Mutation rounds on a minibinder against a Capnocytophaga Mov34/MPN/PAD-1 family protein

The target was a Mov34/MPN/PAD-1 family protein from Capnocytophaga.

Target sequence: MEFEVNETQFKIDNSVFKIFKKYIQDDNKKEESGGVLVGKVYDNHIEILDCSEPTKFDKRSRYDFNRSFKSAQEFIDMKFKSSQGKEIYLGEWHTHPENNPKPSMPDLKNFEKSLKNNILNSNTHFMIIVGITSIYIGVYVDKKQVDNLSISNEIVYMKVNF

Starting binder sequence: GYEAEIFLFPGLDSFEAELRREGSDEPLFRIKVKLRRLDDGSFRIERLRLFDPDGDEVTPDLTPDEAAAVEEVAAIGLAAFNAVRASR

Predicted starting complex, target first:
Amino acid sequence: MEFEVNETQFKIDNSVFKIFKKYIQDDNKKEESGGVLVGKVYDNHIEILDCSEPTKFDKRSRYDFNRSFKSAQEFIDMKFKSSQGKEIYLGEWHTHPENNPKPSMPDLKNFEKSLKNNILNSNTHFMIIVGITSIYIGVYVDKKQVDNLSISNEIVYMKVNF
Amino acid sequence: GYEAEIFLFPGLDSFEAELRREGSDEPLFRIKVKLRRLDDGSFRIERLRLFDPDGDEVTPDLTPDEAAAVEEVAAIGLAAFNAVRASR
């Protein structure tokens, strides 16, 4: 699925949406989930190709997700190596239990802190919040949010053989 | 035979599919379909675009089997899209 926000062109691979659907907090027993985003940076667009999933080393509750740094780094390193250096860290995702999520002040501050405190291979990054009926996408250039959008999370997946 | 993974986007009047030969892990084509709403509330295909596995739009010389597979995916996706929208 292709997007343009503030002259930033980017794609989210359908496999990423498939992962997001697994973790939608549409049941009051579902814990907050999250992970990191990886993909490729081209001259004129960016492709978000994969994301990590929660691990047993993460700390989760209904309203909180503390991603294991070690598990996240291992995922990033594996994708970088398997892509011969072409797939890099592009940001993070997490879930919210509301229909139309917006980032909290802590969400914004923590993500900006993460971008400032880490060595980054791209000038563009994404903070994605997966709600029940919509997805918030924050676009960051040079560690600052330059724009955001919300898209419908109404995605129906099916597999057929013929 | 063939396998397809179909992603319906009801809020965008569209669907996408990844077509592959049965048993293959490699996609053959990615298919992107834009839909148009008719006066009766149903949808028809306005545009169908093919993409190679690298994401480039292509106009390939399809074999008869490949052309039939693309048509079948388009038909399945359209029917499923109309069914999802009718349930709302």
């Amino acid at each position: 699925m292709e997007f343009e926000v503030n002259e930033t062109q980017f794609k989210i691979d359908n496999s990423v949406f498939k992962i997001f659907k697994k973790y939608i907090q549409d049941d009051n027993k579902k814990e907050e989930s999250g992970g990191v985003l990886v993909g490729k940076v081209y001259d004129n667009h960016i492709e978000i190709l994969d994301c990590s999933e929660p691990t047993k080393f993460d700390k989760r509750s209904r309203y909180d997700f503390n991603r294991s740094f070690k598990s996240a780094q291992e995922f990033i390193d594996m994708k970088f190596k398997s892509s011969q250096g072409k797939e890099i860290y592009l940001g993070e995702w997490h879930t919210h239990p509301e229909n139309n999520p917006k980032p909290s002040m802590p969400d914004l501050k923590n993500f900006e802190k993460s971008l400032k405190n880490n060595i980054l291979n791209s000038n563009t990054h994404f903070m994605i919040i997966v709600g029940i009926t919509s997805i918030y996408i924050g676009v960051y250039v040079d560690k600052k949010q330059v724009d955001n959008l919300s898209i419908s999370n109404e995605i129906v997946y099916m597999k057929v053989n013929f | 035979g063939y396998e397809a993974e179909i992603f319906l986007f009801p809020g965008l009047d569209s669907f996408e599919a990844e077509l592959r030969r049965e048993g293959s892990d490699e996609p053959l084509f990615r298919i992107k379909v834009k839909l148009r709403r008719l006066d009766d509330g149903s949808f028809r295909i306005e545009r169908l675009r093919l993409f190679d596995p690298d994401g480039d739009e292509v106009t390939p010389d399809l074999t008869p089997d490949e052309a039939a597979a693309v048509e079948e995916v388009a038909a399945i996706g359209l029917a499923a899209f109309n069914a999802v929208r009718a349930s709302r």

All complexes were modelled, so the structures and binding outcomes alike were predictions rather than measurements.

Round 1 changed the binder from E to M at position 3 and L to I at position 8. In the model, this left binding about the same, and the starting design remained the template for further mutations. M3 kept the glutamate's contact with target K159 and added N161. I8, like leucine, lay against target V156 and shared a backbone hydrogen bond with it.

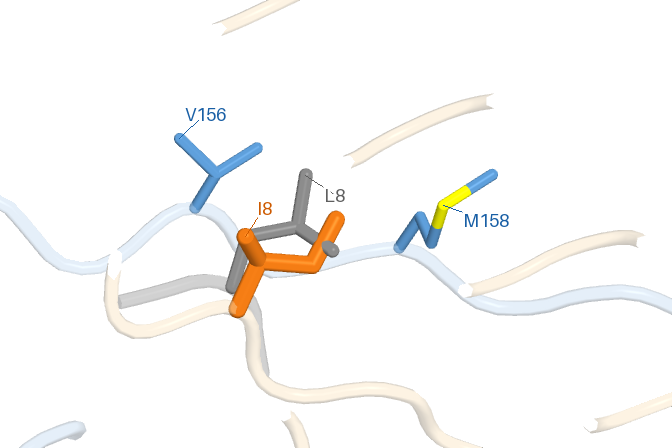
L to I at position 8 near target V156 and M158, with the old side chain gray, the new one orange and target residues blue. In every panel, a dashed line is a polar contact in that particular model; the text goes by what most predictions agree on, which may be fewer bonds.

Round 2 looked at L to Q at position 8 and F to D at position 9. The predicted call was reduced binding. L8 had rested on target V156, and F9 on target M1 and I155, but the variant could not be placed reliably. Polar side chains probably suited this hydrophobic patch poorly.

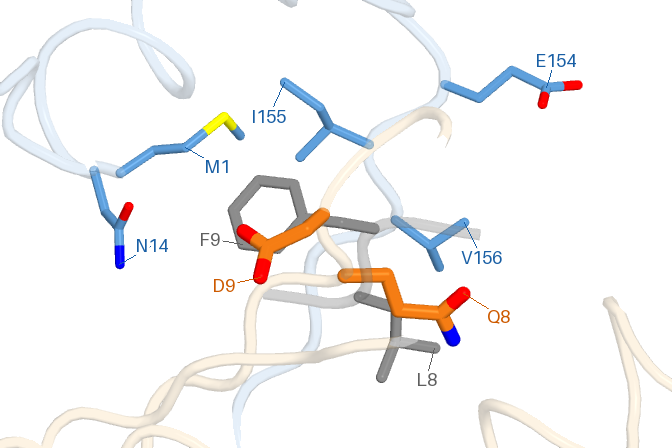
L to Q at position 8 and F to D at position 9, overlaid on the template's pose, near target M1, I155 and V156.

In round 3, the predicted affinity conferred by A to G at position 4 and I to V at position 76 trailed the template's. A4 had made a backbone hydrogen bond with target V160, which binder I76 also touched. No dependable complex emerged. Glycine may have loosened the binder's first strand, or the shorter valine may have left a gap.

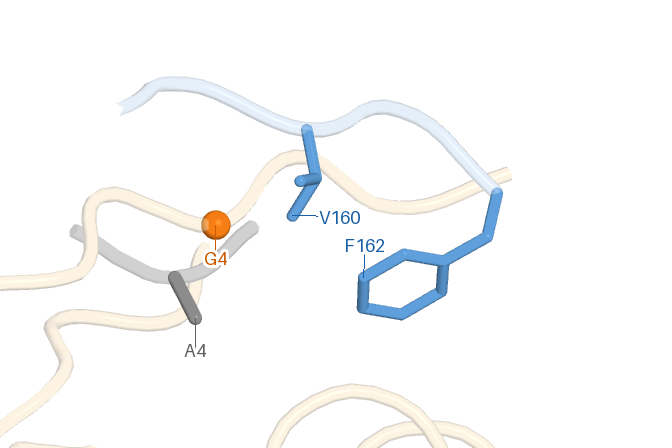
A to G at position 4, with target V160 and F162.

In round 4, modelled binding by the variant with L to Y at position 12 and V to Y at position 84 far surpassed the template's, and both mutations were carried forward. Y12 touched target M1, as leucine had. Y84 kept valine's contact with target V156 and also reached E154, packing against it and forming a hydrogen bond. Tyrosine's length and hydroxyl plausibly suited this partly polar edge, although neither mutation was tested alone.

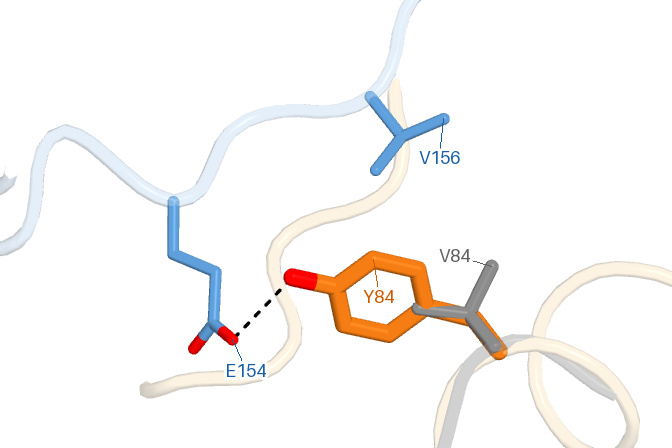
V to Y at position 84, with target E154 and V156.

Round 5 combined E to L at position 22, G to N at position 55 and E to R at position 72. In the model, these improved binding, and the variant became the template. L22 traded a hydrogen bond to target N161 for packing, and R72 stayed against target F162. Where glycine had made no lasting contact, N55 hydrogen-bonded to target E47 and, through its backbone, to K11. These bonds may have helped, even as binder E18 came near the similarly charged target D13.

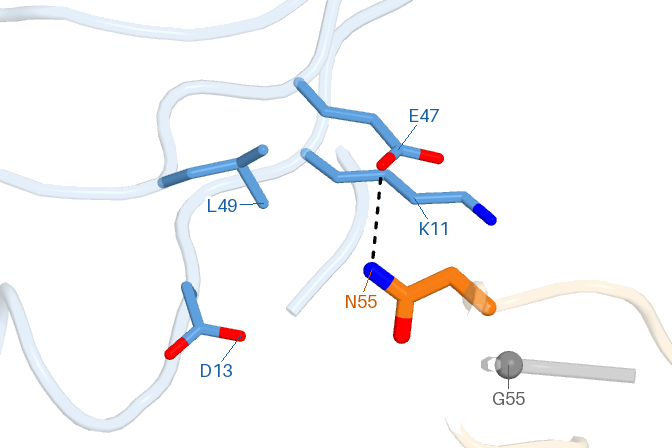
G to N at position 55, with target K11, D13, E47 and L49.

Round 6 looked at F to I at position 9, S to D at position 14 and R to M at position 30. The prediction was sharply reduced binding, with no reliable placement of the binder. F9 had covered target M1, F17 and I155, S14 had grazed target M1, and R30 had formed a salt bridge with target D13. Losing either the aromatic ring or the charge pair could have contributed.

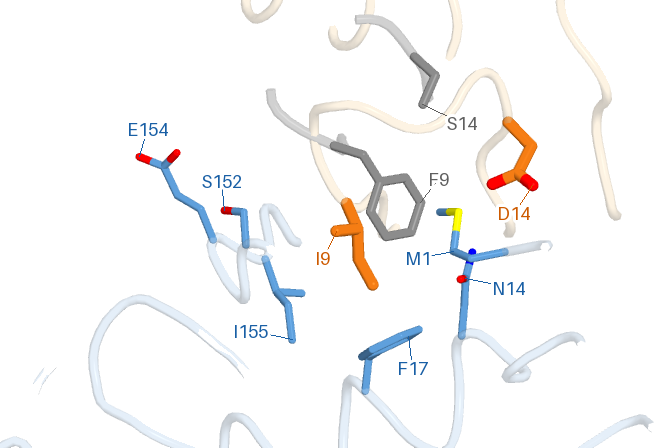
F to I at position 9 and S to D at position 14, near target M1, F17 and I155.

In round 7, the computed affinity with A to M at position 4, Y to N at position 12 and R to Y at position 49 fell far below the template's. M4 kept its backbone bond and added packing against target V160 and F162, but binder I76 lost contact with V160, which suggested crowding. N12 still met target M1, though with a smaller, more polar side chain. Y49 lost arginine's faint contact with target E2.

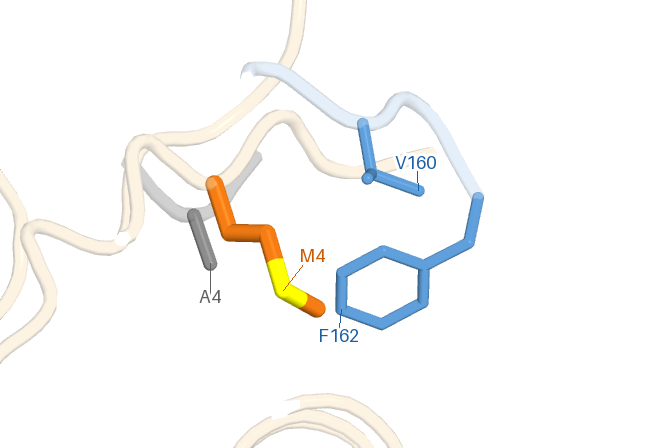
A to M at position 4, with target V160 and F162.

In round 8, predicted binding by the variant with F to V at position 7 and N to Y at position 55 lagged far behind the template's. V7 still touched target N14 and Y157, presumably covering them less well than a ring. Y55 gave up the hydrogen bonds to target K11 and E47 and lay against D13 and L49 instead. Binder E16 also lost its hydrogen bond to target N14.

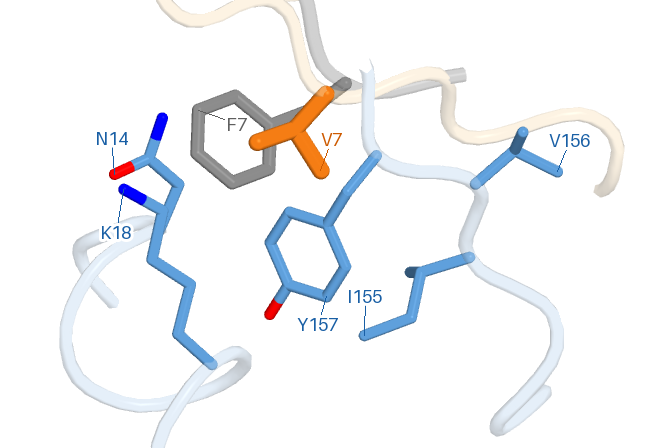
F to V at position 7, near target N14, K18 and Y157.

Round 9 introduced Y to F at position 2, A to R at position 4 and E to Q at position 16. In the model, binding appeared far worse, and no trustworthy arrangement was found. Y2 and A4 had paired with the backbone of target F162 and V160, while E16 had hydrogen-bonded to target N14 and the backbone of M1. Bulk at position 4 was again a plausible but unisolated cause.

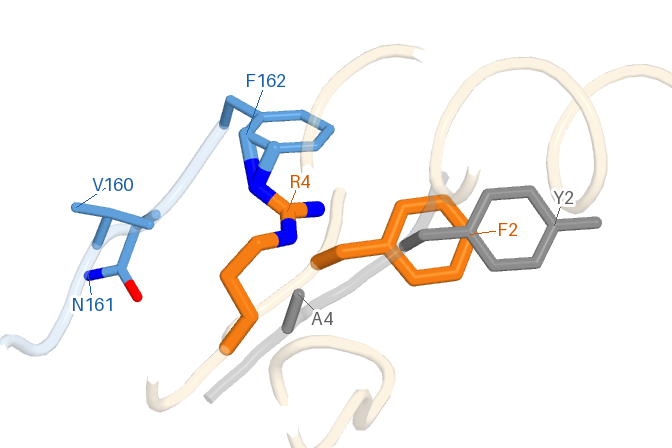
A to R at position 4 and Y to F at position 2, with target V160, N161 and F162.

Round 10 looked at E to A at position 3, P to V at position 10 and N to L at position 55. The predicted call was little change, so the template stood. A3 lost the packing against target K159, and L55 only brushed target K11 and E47. V10, which unlike proline has a backbone NH, gained a backbone hydrogen bond with target E154. Gains and losses may have cancelled, or the lost contacts may have mattered little.

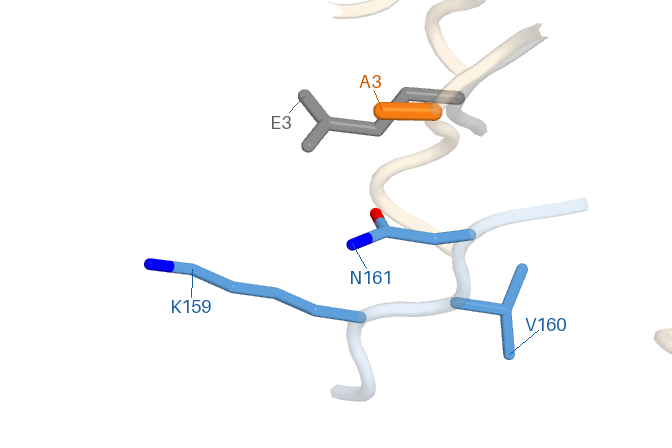
E to A at position 3, with target K159, V160 and N161.

In round 11, the predicted affinity conferred by D to R at position 56 and A to T at position 74 exceeded the template's, and both were kept. Neither position had a stable target contact before or after, and binder L22 lost its contact with target N161. The contacts did not explain the gain.

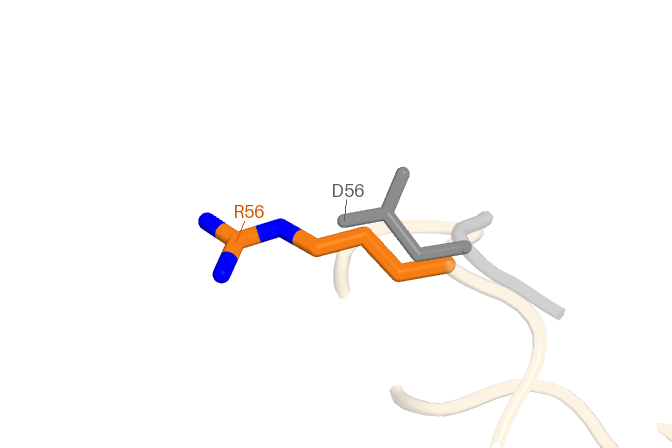
D to R at position 56, with no target residue close enough to draw.

In round 12, modelled binding by the variant with E to A at position 16 and R to V at position 30 fell far short of the template's. A16 could not keep glutamate's hydrogen bond to target N14, and V30 lost the salt bridge to target D13. Binder E18 picked up a bond to N14, apparently too little to replace those long, charged side chains.

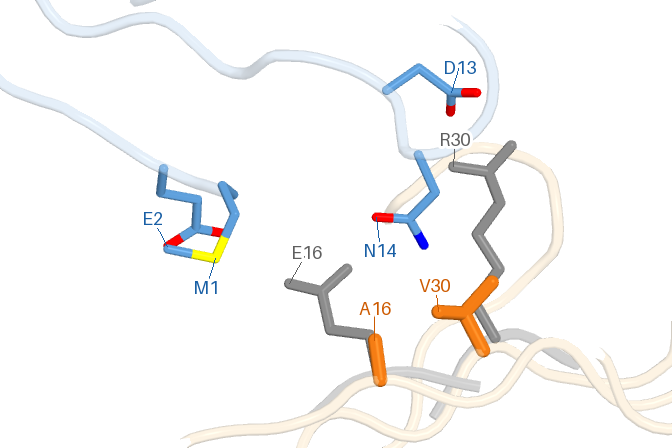
E to A at position 16 and R to V at position 30, near target D13 and N14.

Round 13 made S to P at position 14, N to G at position 55 and T to A at position 74. In the model, these left binding much worse. P14 lost a slight contact with target M1, G55 lost the hydrogen bond to target E47, and position 74 stayed out of contact. Binder R49 also lost a salt bridge to target E2, and binder L19 left target F162. Proline may have distorted the second strand, but the other two mutations reverted earlier changes and could have shared the blame.

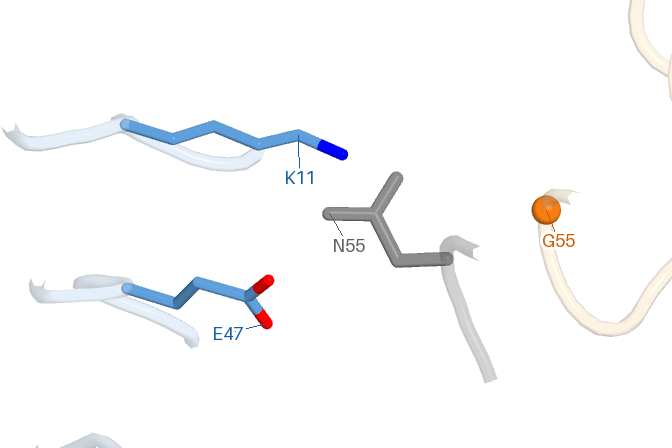
N to G at position 55, with target K11 and E47.

Round 14 looked at L to F at position 8 and Y to K at position 12. The prediction was greatly reduced binding. F8 kept its backbone bond and packing with target V156, and K12 still touched target M1. However, binder Y84 lost its hold on target E154, and binder R49 its salt bridge to target E2. The larger ring at position 8 may have displaced Y84, which shared V156 with it.

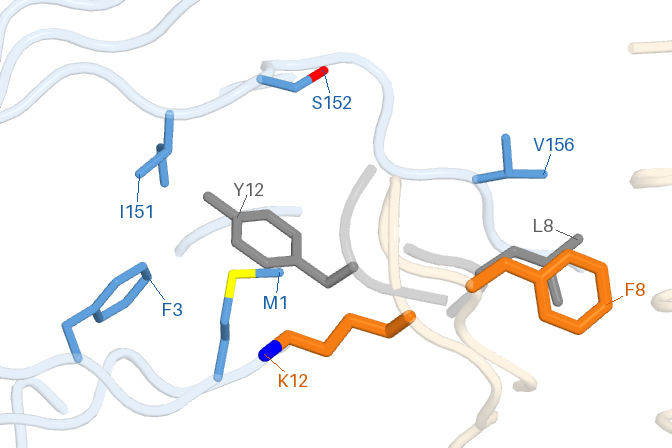
L to F at position 8 and Y to K at position 12, near target M1, S152 and V156.

In round 15, the computed affinity conferred by G to A at position 11 exceeded the template's, and the mutation was carried forward. Glycine had made no lasting contact, and A11 only grazed target S152. Its neighbour Y12, however, now packed against S152 and hydrogen-bonded to its backbone, while binder L22 regained target N161. Being less flexible than glycine, alanine probably steadied the loop in a shape that positioned Y12.

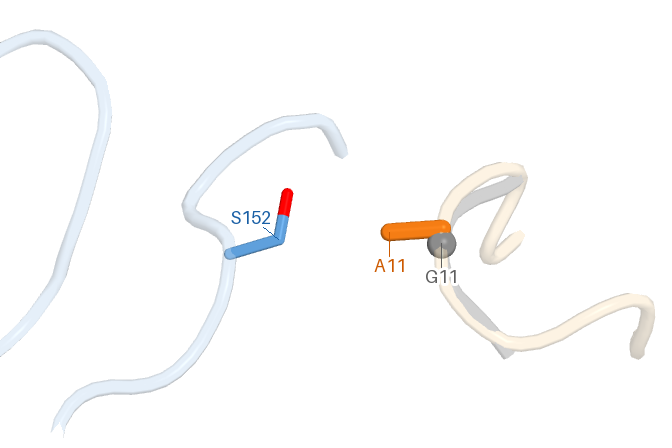
G to A at position 11, with target S152.

In round 16, predicted binding by the variant with I to R at position 76 resembled that of the template, which was retained. R76 lay against target V160 as isoleucine had, perhaps using the nonpolar stretch of its side chain. Binder I6 gained contact with V160, while binder L19 and A69 lost target F162 and binder L22 lost target N161.

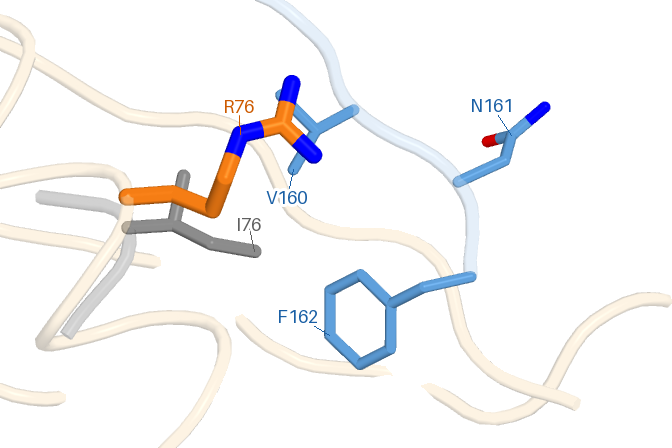
I to R at position 76, with target V160, N161 and F162.

Round 17 combined F to L at position 7, R to L at position 30 and R to E at position 49. In the model, binding appeared worse. L7 kept target N14 and Y157 but exchanged K18 for I155, and binder E5 lost its hydrogen bond to Y157. L30 lost the salt bridge to target D13, and E49 no longer brushed target E2, possibly through charge repulsion. Any of the three could have contributed.

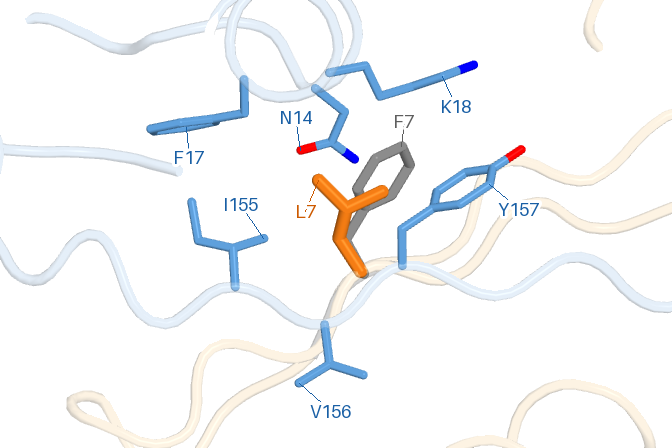
F to L at position 7, near target N14, K18, I155 and Y157.

The best design overall came from round 15. It carried A11, Y12, L22, N55, R56, R72, T74 and Y84, had a confidently modelled interface, and was predicted to bind far better than the start.

Final binder sequence: GYEAEIFLFPAYDSFEAELRRLGSDEPLFRIKVKLRRLDDGSFRIERLRLFDPDNREVTPDLTPDEAAAVERVTAIGLAAFNAYRASR

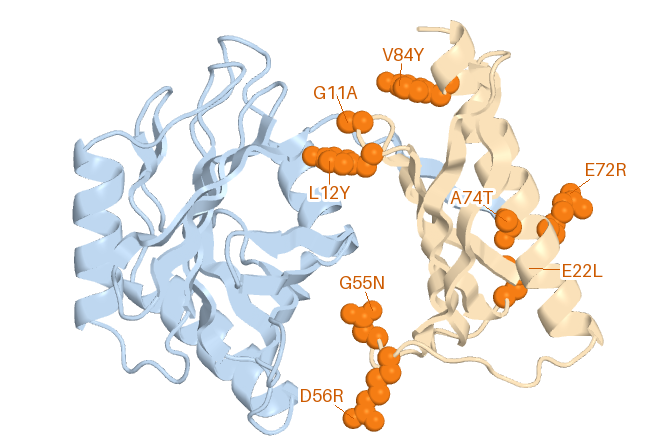
The whole final complex, with the target pale blue, the binder pale orange and side chains that differ from the start as orange spheres.

The predictions favored a binder whose first strand paired, through backbone bonds at positions 2, 4, 6 and 8, with target F162, V160, M158 and V156, while a helix covered the same hydrophobic side chains. Along that strand they favored alanine at 4, phenylalanine at 7 and 9, and leucine or isoleucine at 8. Beyond it, they favored alanine at 11 and tyrosines at 12 and 84, able both to pack and to hydrogen-bond at target S152 and E154. The target's polar residues were best met by complementary partners: binder E5 for K18, binder E16 for N14, binder R30 for D13 and, less certainly, binder N55 for E47. Binder position 3 tolerated change, and 76 accepted arginine.

The predictions disfavored variants with glycine or bulk at binder position 4, a polar or aromatic residue at 8, no ring at 7 or 9, asparagine or lysine at 12, proline or aspartate at 14, or no charge at 16 or 30. These warnings all came from combined mutations, so each was an inference about its position.